The starting design is a 65-residue helical minibinder that rests its second, third and fourth helices against a C-type lysozyme inhibitor domain-containing protein from Novosphingobium. The structures and binding effects described here may be plausible, but all are computed, not measured.

Target sequence: MLRTSLACLVTLAALATGAQEAHAQARRQIFVQNACSRPLRVLLDYTDHKGLHDQGWYYFNPRESSYLRSPAGDKLTQIEDIPLYAYAETTDTGRKLHWQGNGPEMKRDGGIYRSMPLTTKVDGDGDILARITCD

Starting binder: SIEEAIDSMSDEEYAEFRQQFLDAFEEKQKAYGSDDPSYDREFMEGMLKELTRKQFLKLFQNIFL

This is the structural model for those sequences.
């Protein structure tokens, strides 16, 4: 059965030989904008050609925008048109706000978080722009 | 084309194909050195339930082709 599964995937790849000349695989850098006047932390899973990845929590000051980066400083990439799932919450002492939904569950540091697809667009530089708003 | 093949699958055939994809994906995550390939598989399974077949094809092409 497992060998049949690999054969099915290889067979589908062979059927896609005419797609070898297809467009370069579109992976885009991820730019996150905290449009809130409150600090946030974001837990995010992203998918690139290597698979599914989780770099843990990203912390944003109020109104801060930045590219997501690995600990080594490399900009992270995400396959275009695939939803970018995240959970976010405010980190200050005010009323707690959450960004969560019915997406896949994320597990981190013993916590379980219900993810949601972020609202995204491709900007003029070809980056995925993910904007988090308080409204 | 592969898009036509996926689009023509019944819902049951498509669900089975997604399971075959998940089996291969879990093995790829193990080879990559993932700390928890079972978690990766569970997350991917949840994501696949929410994708269109066109999105699934793009994901498949980027990861395996």
């Amino acid at each position: 059965m497992l060998r049949t599964s690999l054969a099915c995937l290889v067979t589908l790849a062979a059927l896609a030989t005419g797609a070898q000349e297809a467009h370069a695989q579109a992976r885009r850098q991820i730019f996150v904008q905290n449009a809130c006047s409150r600090p946030l932390r974001v837990l995010l899973d992203y998918t690139d050609h290597k698979g599914l990845h989780d770099q843990g929590w990203y912390y944003f000051n109020p109104r801060e925008s930045s590219y997501l980066r690995s600990p080594a400083g490399d900009k992270l990439t995400q396959i275009e048109d695939i939803p970018l799932y995240a959970y976010a919450e405010t980190t200050d002492t005010g009323r707690k706000l959450h960004w969560q939904g019915n997406g896949p569950e994320m597990k981190r540091d013993g916590g379980i978080y219900r993810s949601m697809p972020l609202t995204t667009k491709v900007d003029g530089d070809g980056d995925i722009l993910a904007r988090i708003t308080c409204d | 084309s592969i898009e036509e093949a996926i689009d023509s699958m019944s819902d049951e055939e498509y669900a089975e194909f997604r399971q075959q994809f998940l089996d291969a994906f879990e093995e790829k995550q193990k080879a990559y050195g993932s700390d928890d390939p079972s978690y990766d598989r569970e997350f991917m399974e949840g994501m696949l339930k929410e994708l269109t077949r066109k999105q699934f094809l793009k994901l498949f092409q980027n990861i395996f082709l």

Binder helices 2 and 3 meet around target L52, with helix 3 extending across Y85, P104 and M106. Helix 4 lies along the target's I79 to D81. Each round makes replacements in the binder and compares the result with the reference, the best design so far.

Problem: Binder L51, in a loop, rests against target P83. True or false: L51->Q strengthens predicted binding.

Solution: False; predicted binding gets far weaker, and no reliable pose emerges. A polar amide is probably a poor substitute for leucine against the nonpolar proline ring.

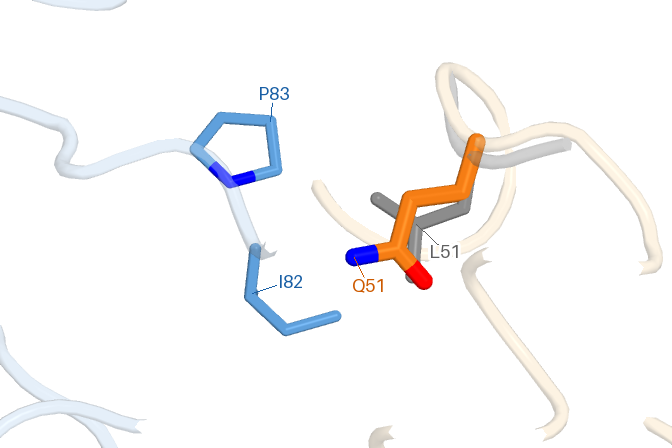
L51->Q laid onto the earlier pose near I82 and P83, with the old side chain gray, the new one orange and target residues blue. Only one of the repeated predictions is pictured each time, with dashes for its possible hydrogen bonds; a bond that most other predictions lack is treated as absent in the text.

Problem: Binder Q20 grazes target S5, while I63 skims target T47 to H49 and I79. Do Q20->E and I63->L together strengthen predicted binding?

Solution: Yes, and both enter the reference. E20 sits against target S5 and hydrogen-bonds to the L6 backbone, L63 meets G51, and binder Q29 gains contact with L52. Firmer contacts may explain the gain, but neither replacement can be credited alone.

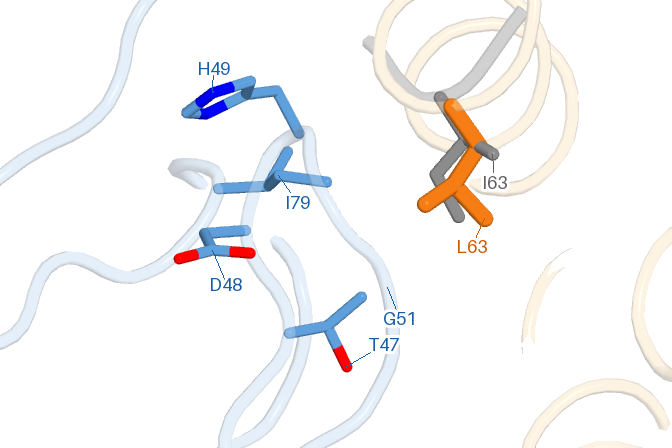
I63->L among target T47, D48, H49, G51 and I79.

Problem: Binder D40, in helix 3, lies against target L52. Suppose we swap in D40->A. Is that a predicted upgrade?

Solution: Yes, an upgrade, and it carries forward. Alanine keeps the L52 contact, although binder Y32 loses touch with target H53. The likely benefit is that a carboxylate no longer has to shed water beside a greasy leucine.

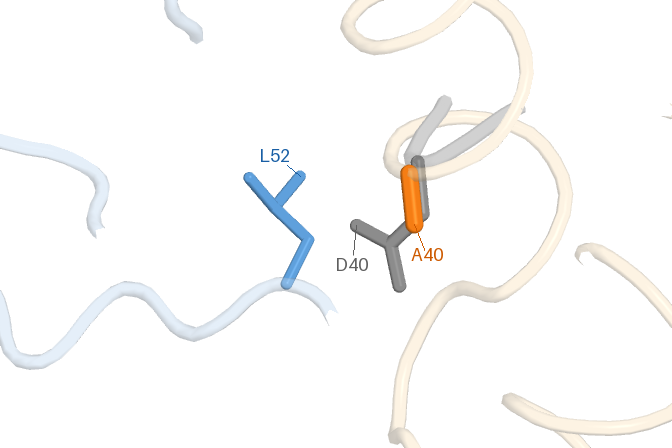
D40->A beside target L52.

Problem: Binder Y32 only brushes target K50. A colleague expects Y32->E to bind more poorly than the reference. Do the predictions agree?

Solution: No, it is predicted to bind more strongly and becomes the reference. E32 settles against K50, perhaps because a flexible polar side chain fits along the lysine better than a rigid ring.

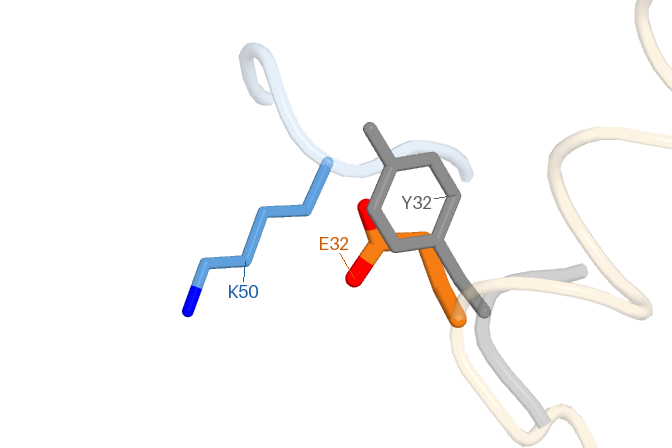
Y32->E beside target K50.

Problem: Binder E20 now just grazes target T4, and A40 sits on target L52. True or false: E20->A with A40->D improves predicted binding.

Solution: False; predicted binding falls sharply and the pose shifts. A20 has no lasting contact, D40 only skims target L52 and K107, and binder K28 and Q29 lose their hydrogen bonds to the target backbone. Restoring aspartate probably contributes, given round 3, but the two effects cannot be separated.

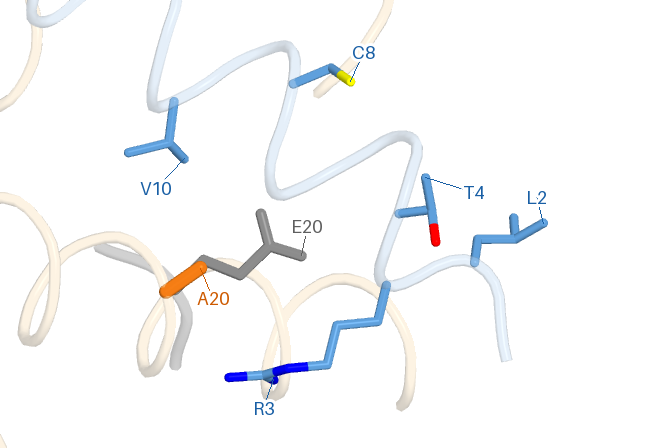
E20->A near target L2, R3, T4, C8 and V10.

Problem: Binder L59, in helix 4, lightly touches target T47, I79 and I82. Does L59->F strengthen predicted binding?

Solution: No, predicted binding gets weaker. The ring presses on all three, but binder E42 loses its salt bridge to target K107, and Q55 its hydrogen bond to the D81 backbone. The added bulk may nudge these polar partners apart.

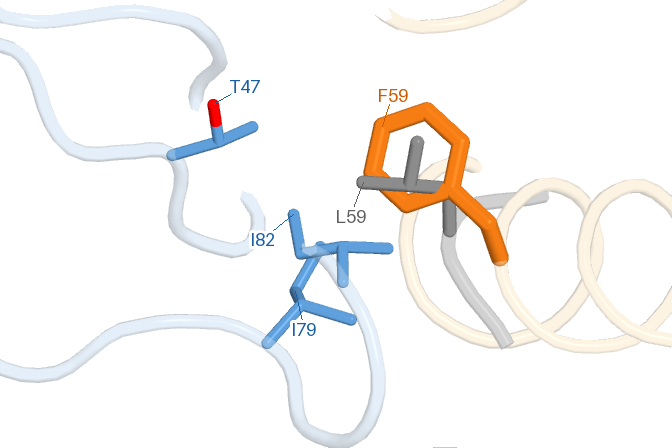
L59->F against target T47, I79 and I82.

Problem: Binder I2, in helix 1, makes glancing contact with target A13. Would I2->S be a predicted upgrade?

Solution: No, more of a wash, so the reference stays. The pose shifts: S2 hydrogen-bonds to the backbone of target A14 and G18 and touches L15, while binder F17 trades target L9 for L15. One arrangement seems to replace another of similar worth.

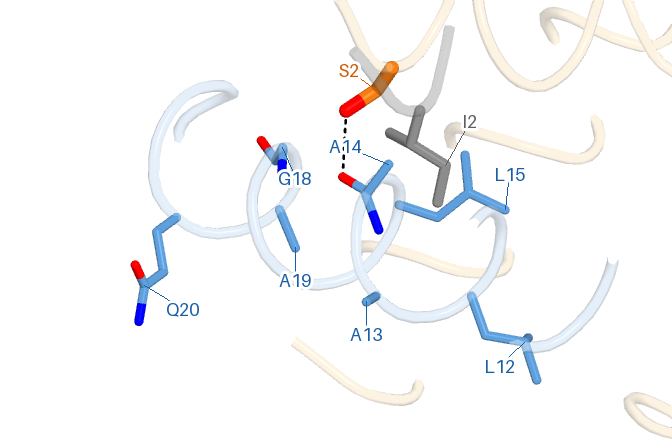
I2->S near target A13, A14, L15 and G18.

Problem: Binder D23 has no persistent target contact, and L51 rests on target P83. Is my colleague right that D23->W with L51->K should bind more poorly?

Solution: Yes, the prediction is far worse, with no dependable pose. Losing the leucine is the natural suspect after round 1, though the tryptophan could also be responsible.

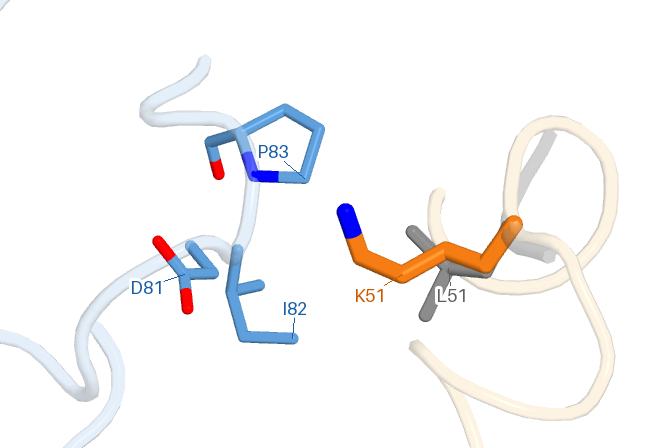
L51->K laid onto the earlier pose near target D81, I82 and P83.

Problem: Binder F25, in helix 2, leans on target L52. True or false: F25->E strengthens predicted binding.

Solution: False; predicted binding is much weaker. E25 merely skims target K50 to L52, and binder K28, Q29 and E32 each lose a contact. The ring probably both covers L52 and steadies this stretch of helix, which a charged side chain does poorly.

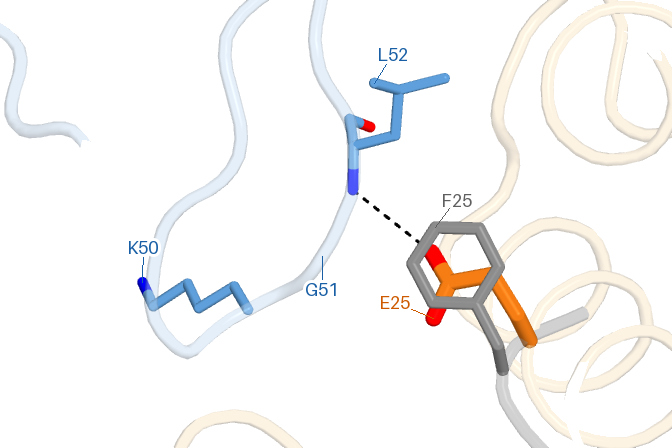
F25->E near target K50, G51 and L52.

Problem: Binder F43 spans target D45, L52, Y85, P104 and M106. Does F43->R improve predicted binding?

Solution: No, predicted binding weakens. Arginine forms a salt bridge with D45 but gives up Y85 and M106, and binder Y39 loses its hydrogen bond to D45. The charge pair apparently cannot repay the lost nonpolar coverage.

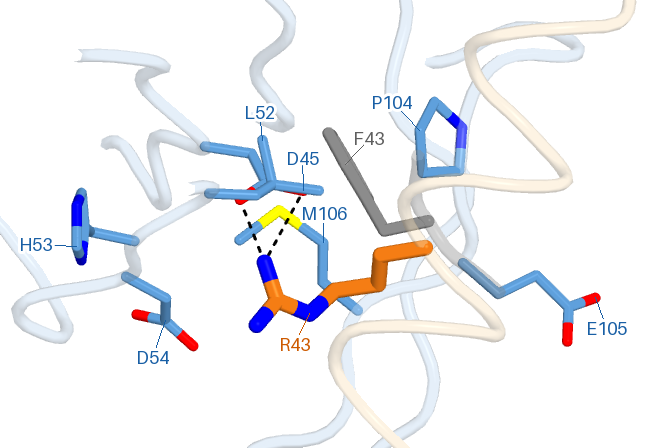
F43->R near target D45, L52, P104 and M106.

Problem: Binder E16 makes no lasting contact with the target. Suppose we try E16->T. Is that a predicted upgrade?

Solution: No, predicted binding is comparable, and the reference stands. Threonine finds no regular partner either, so this position probably contributes little.

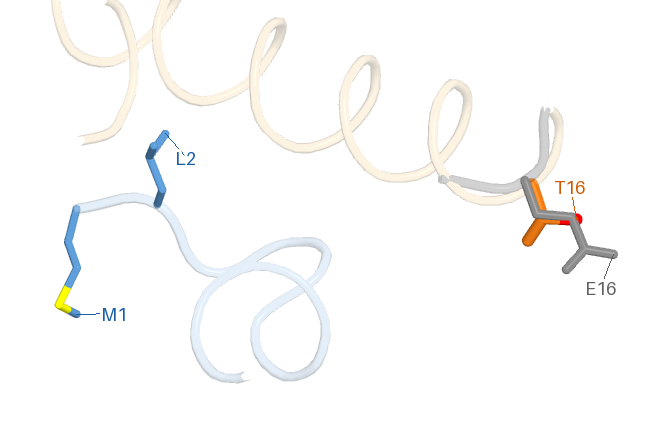
E16->T with target M1 and L2.

Problem: Binder Q55 hydrogen-bonds to the backbone of target D81. My colleague expects Q55->W to weaken binding. Is that the prediction?

Solution: Yes, and by a wide margin. Tryptophan keeps the hydrogen bond and adds contact with target I82 and P83, while binder Q29 loses some contact with L52. These changes do not explain so large a drop.

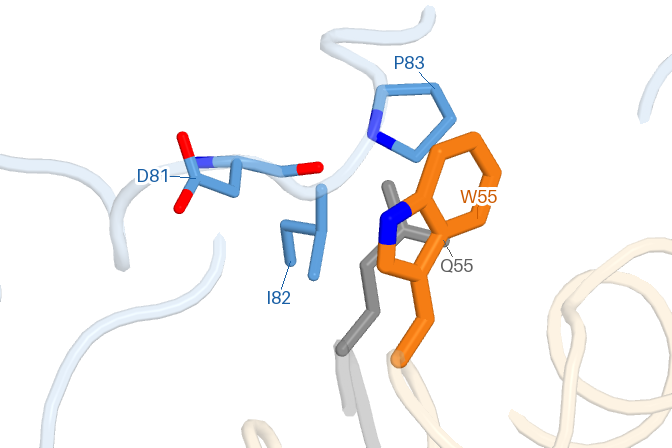
Q55->W beside target D81, I82 and P83.

Problem: Binder Q29 touches target L52 and hydrogen-bonds to its backbone. True or false: Q29->L strengthens predicted binding.

Solution: False; predicted binding drops steeply. Leucine holds no stable contact, and binder K28 and E32 let go of target K50. The amide's hydrogen bond, which a leucine side chain cannot make, likely anchors helix 2.

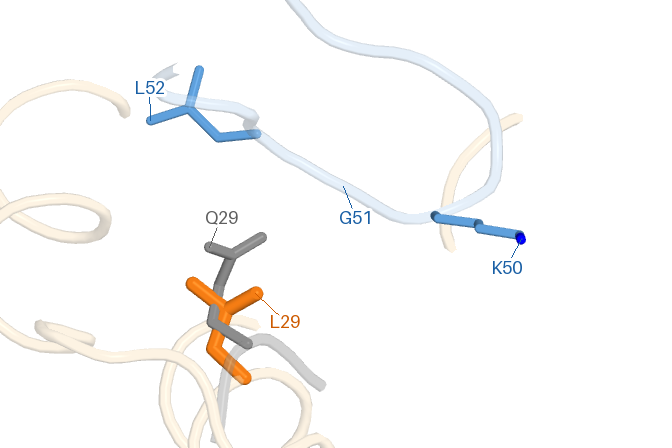
Q29->L near target K50, G51 and L52.

Problem: Binder F43 covers the target patch of D45, L52, Y85, P104 and M106. Does F43->T strengthen predicted binding?

Solution: No, predicted binding gets weaker. Threonine reaches only L52 and P104. Together with the arginine result, this suggests that the patch needs a broad nonpolar face.

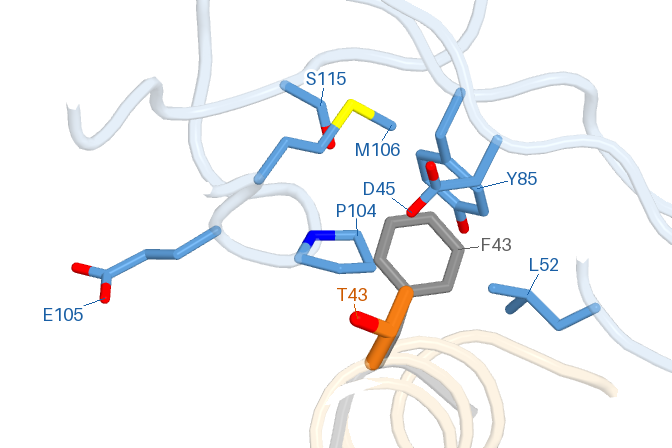
F43->T among target D45, L52, Y85, P104 and M106.

Problem: Binder E32 lies along target K50. Would swapping in E32->Q be a predicted upgrade?

Solution: No, it is about even, and E32 stays. Glutamine keeps the contact and adds a hydrogen bond to the K50 backbone. The gain over tyrosine therefore seems not to require a negative charge.

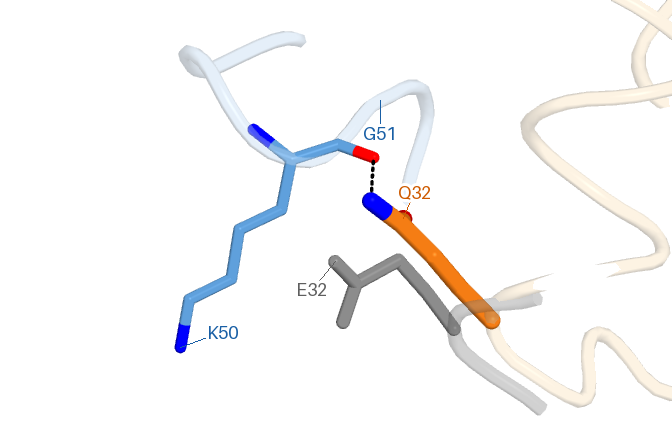
E32->Q beside target K50 and G51.

Problem: Binder K58 touches target I79 and forms salt bridges with E80 and D81. Is a colleague right to expect weaker binding from K58->R?

Solution: No, predicted binding is comparable, and the reference keeps K58. Arginine retains the D81 salt bridge and hydrogen-bonds to the E80 backbone. Either long, positive side chain appears to suit this acidic loop.

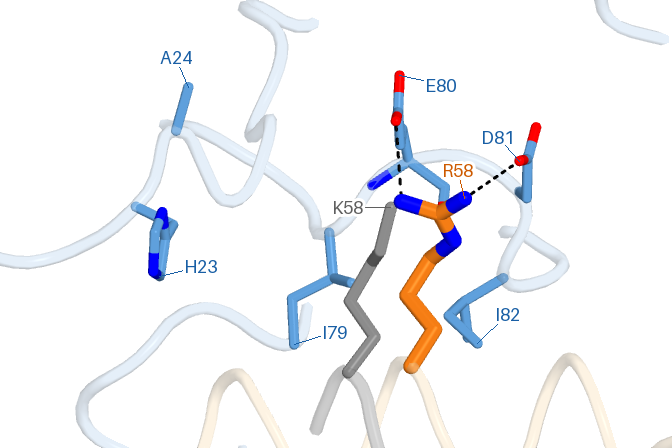
K58->R near target I79, E80 and D81.

Problem: Binder F60 rests on target L9. True or false: F60->Y strengthens predicted binding.

Solution: False; predicted binding is essentially unchanged, so F60 stays. Tyrosine only brushes target L9 and V10, suggesting that close packing here matters little.

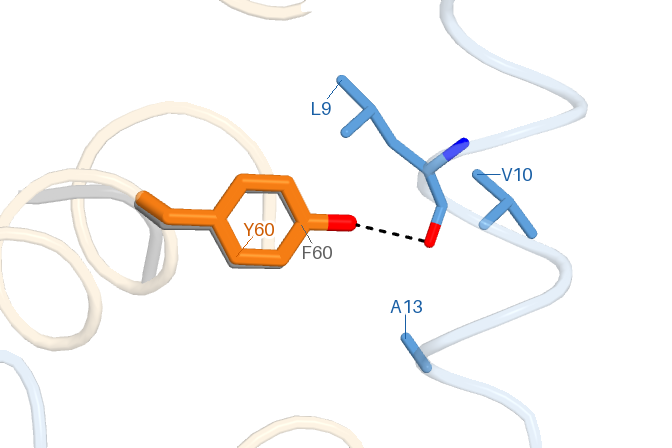
F60->Y near target L9, V10 and A13.

The best design is the reference from round 4, carrying Q20->E, I63->L, D40->A and Y32->E. It has a confidently modelled interface and is predicted to bind far better than the start.

Final binder: SIEEAIDSMSDEEYAEFRQEFLDAFEEKQKAEGSDDPSYAREFMEGMLKELTRKQFLKLFQNLFL

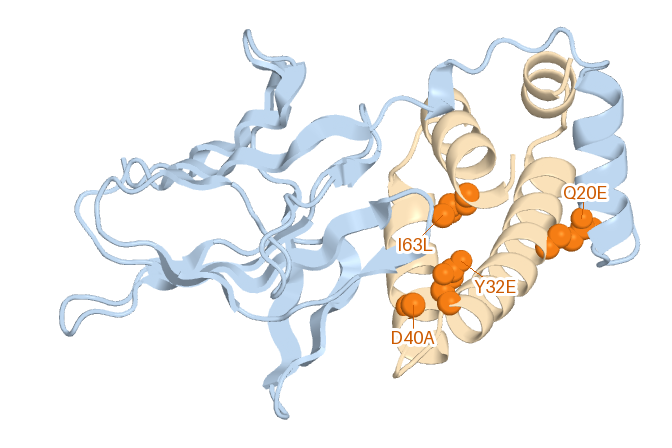
The final complex, with the target pale blue, the binder pale orange and side chains that differ from the start as orange spheres.

So what does this target want? The predictions favor nonpolar cover around target L52, from an aromatic ring at binder position 25 and a small, uncharged residue at 40. They also favor phenylalanine at 43, reaching across to target Y85 and M106, and leucine at 51 against target P83.

Around these, the predictions favor well-placed polar side chains: glutamines at binder 29 and 55 for the backbone of target L52 and D81, glutamate or glutamine at 32 beside target K50, and lysine or arginine at 58 facing target E80 and D81. Binder E20 and L63 are supported only as a pair.

They disfavor charged or polar substitutes at the nonpolar anchors, loss of the amide at binder 29, and bulky rings at 55 or 59, even when those rings add contacts.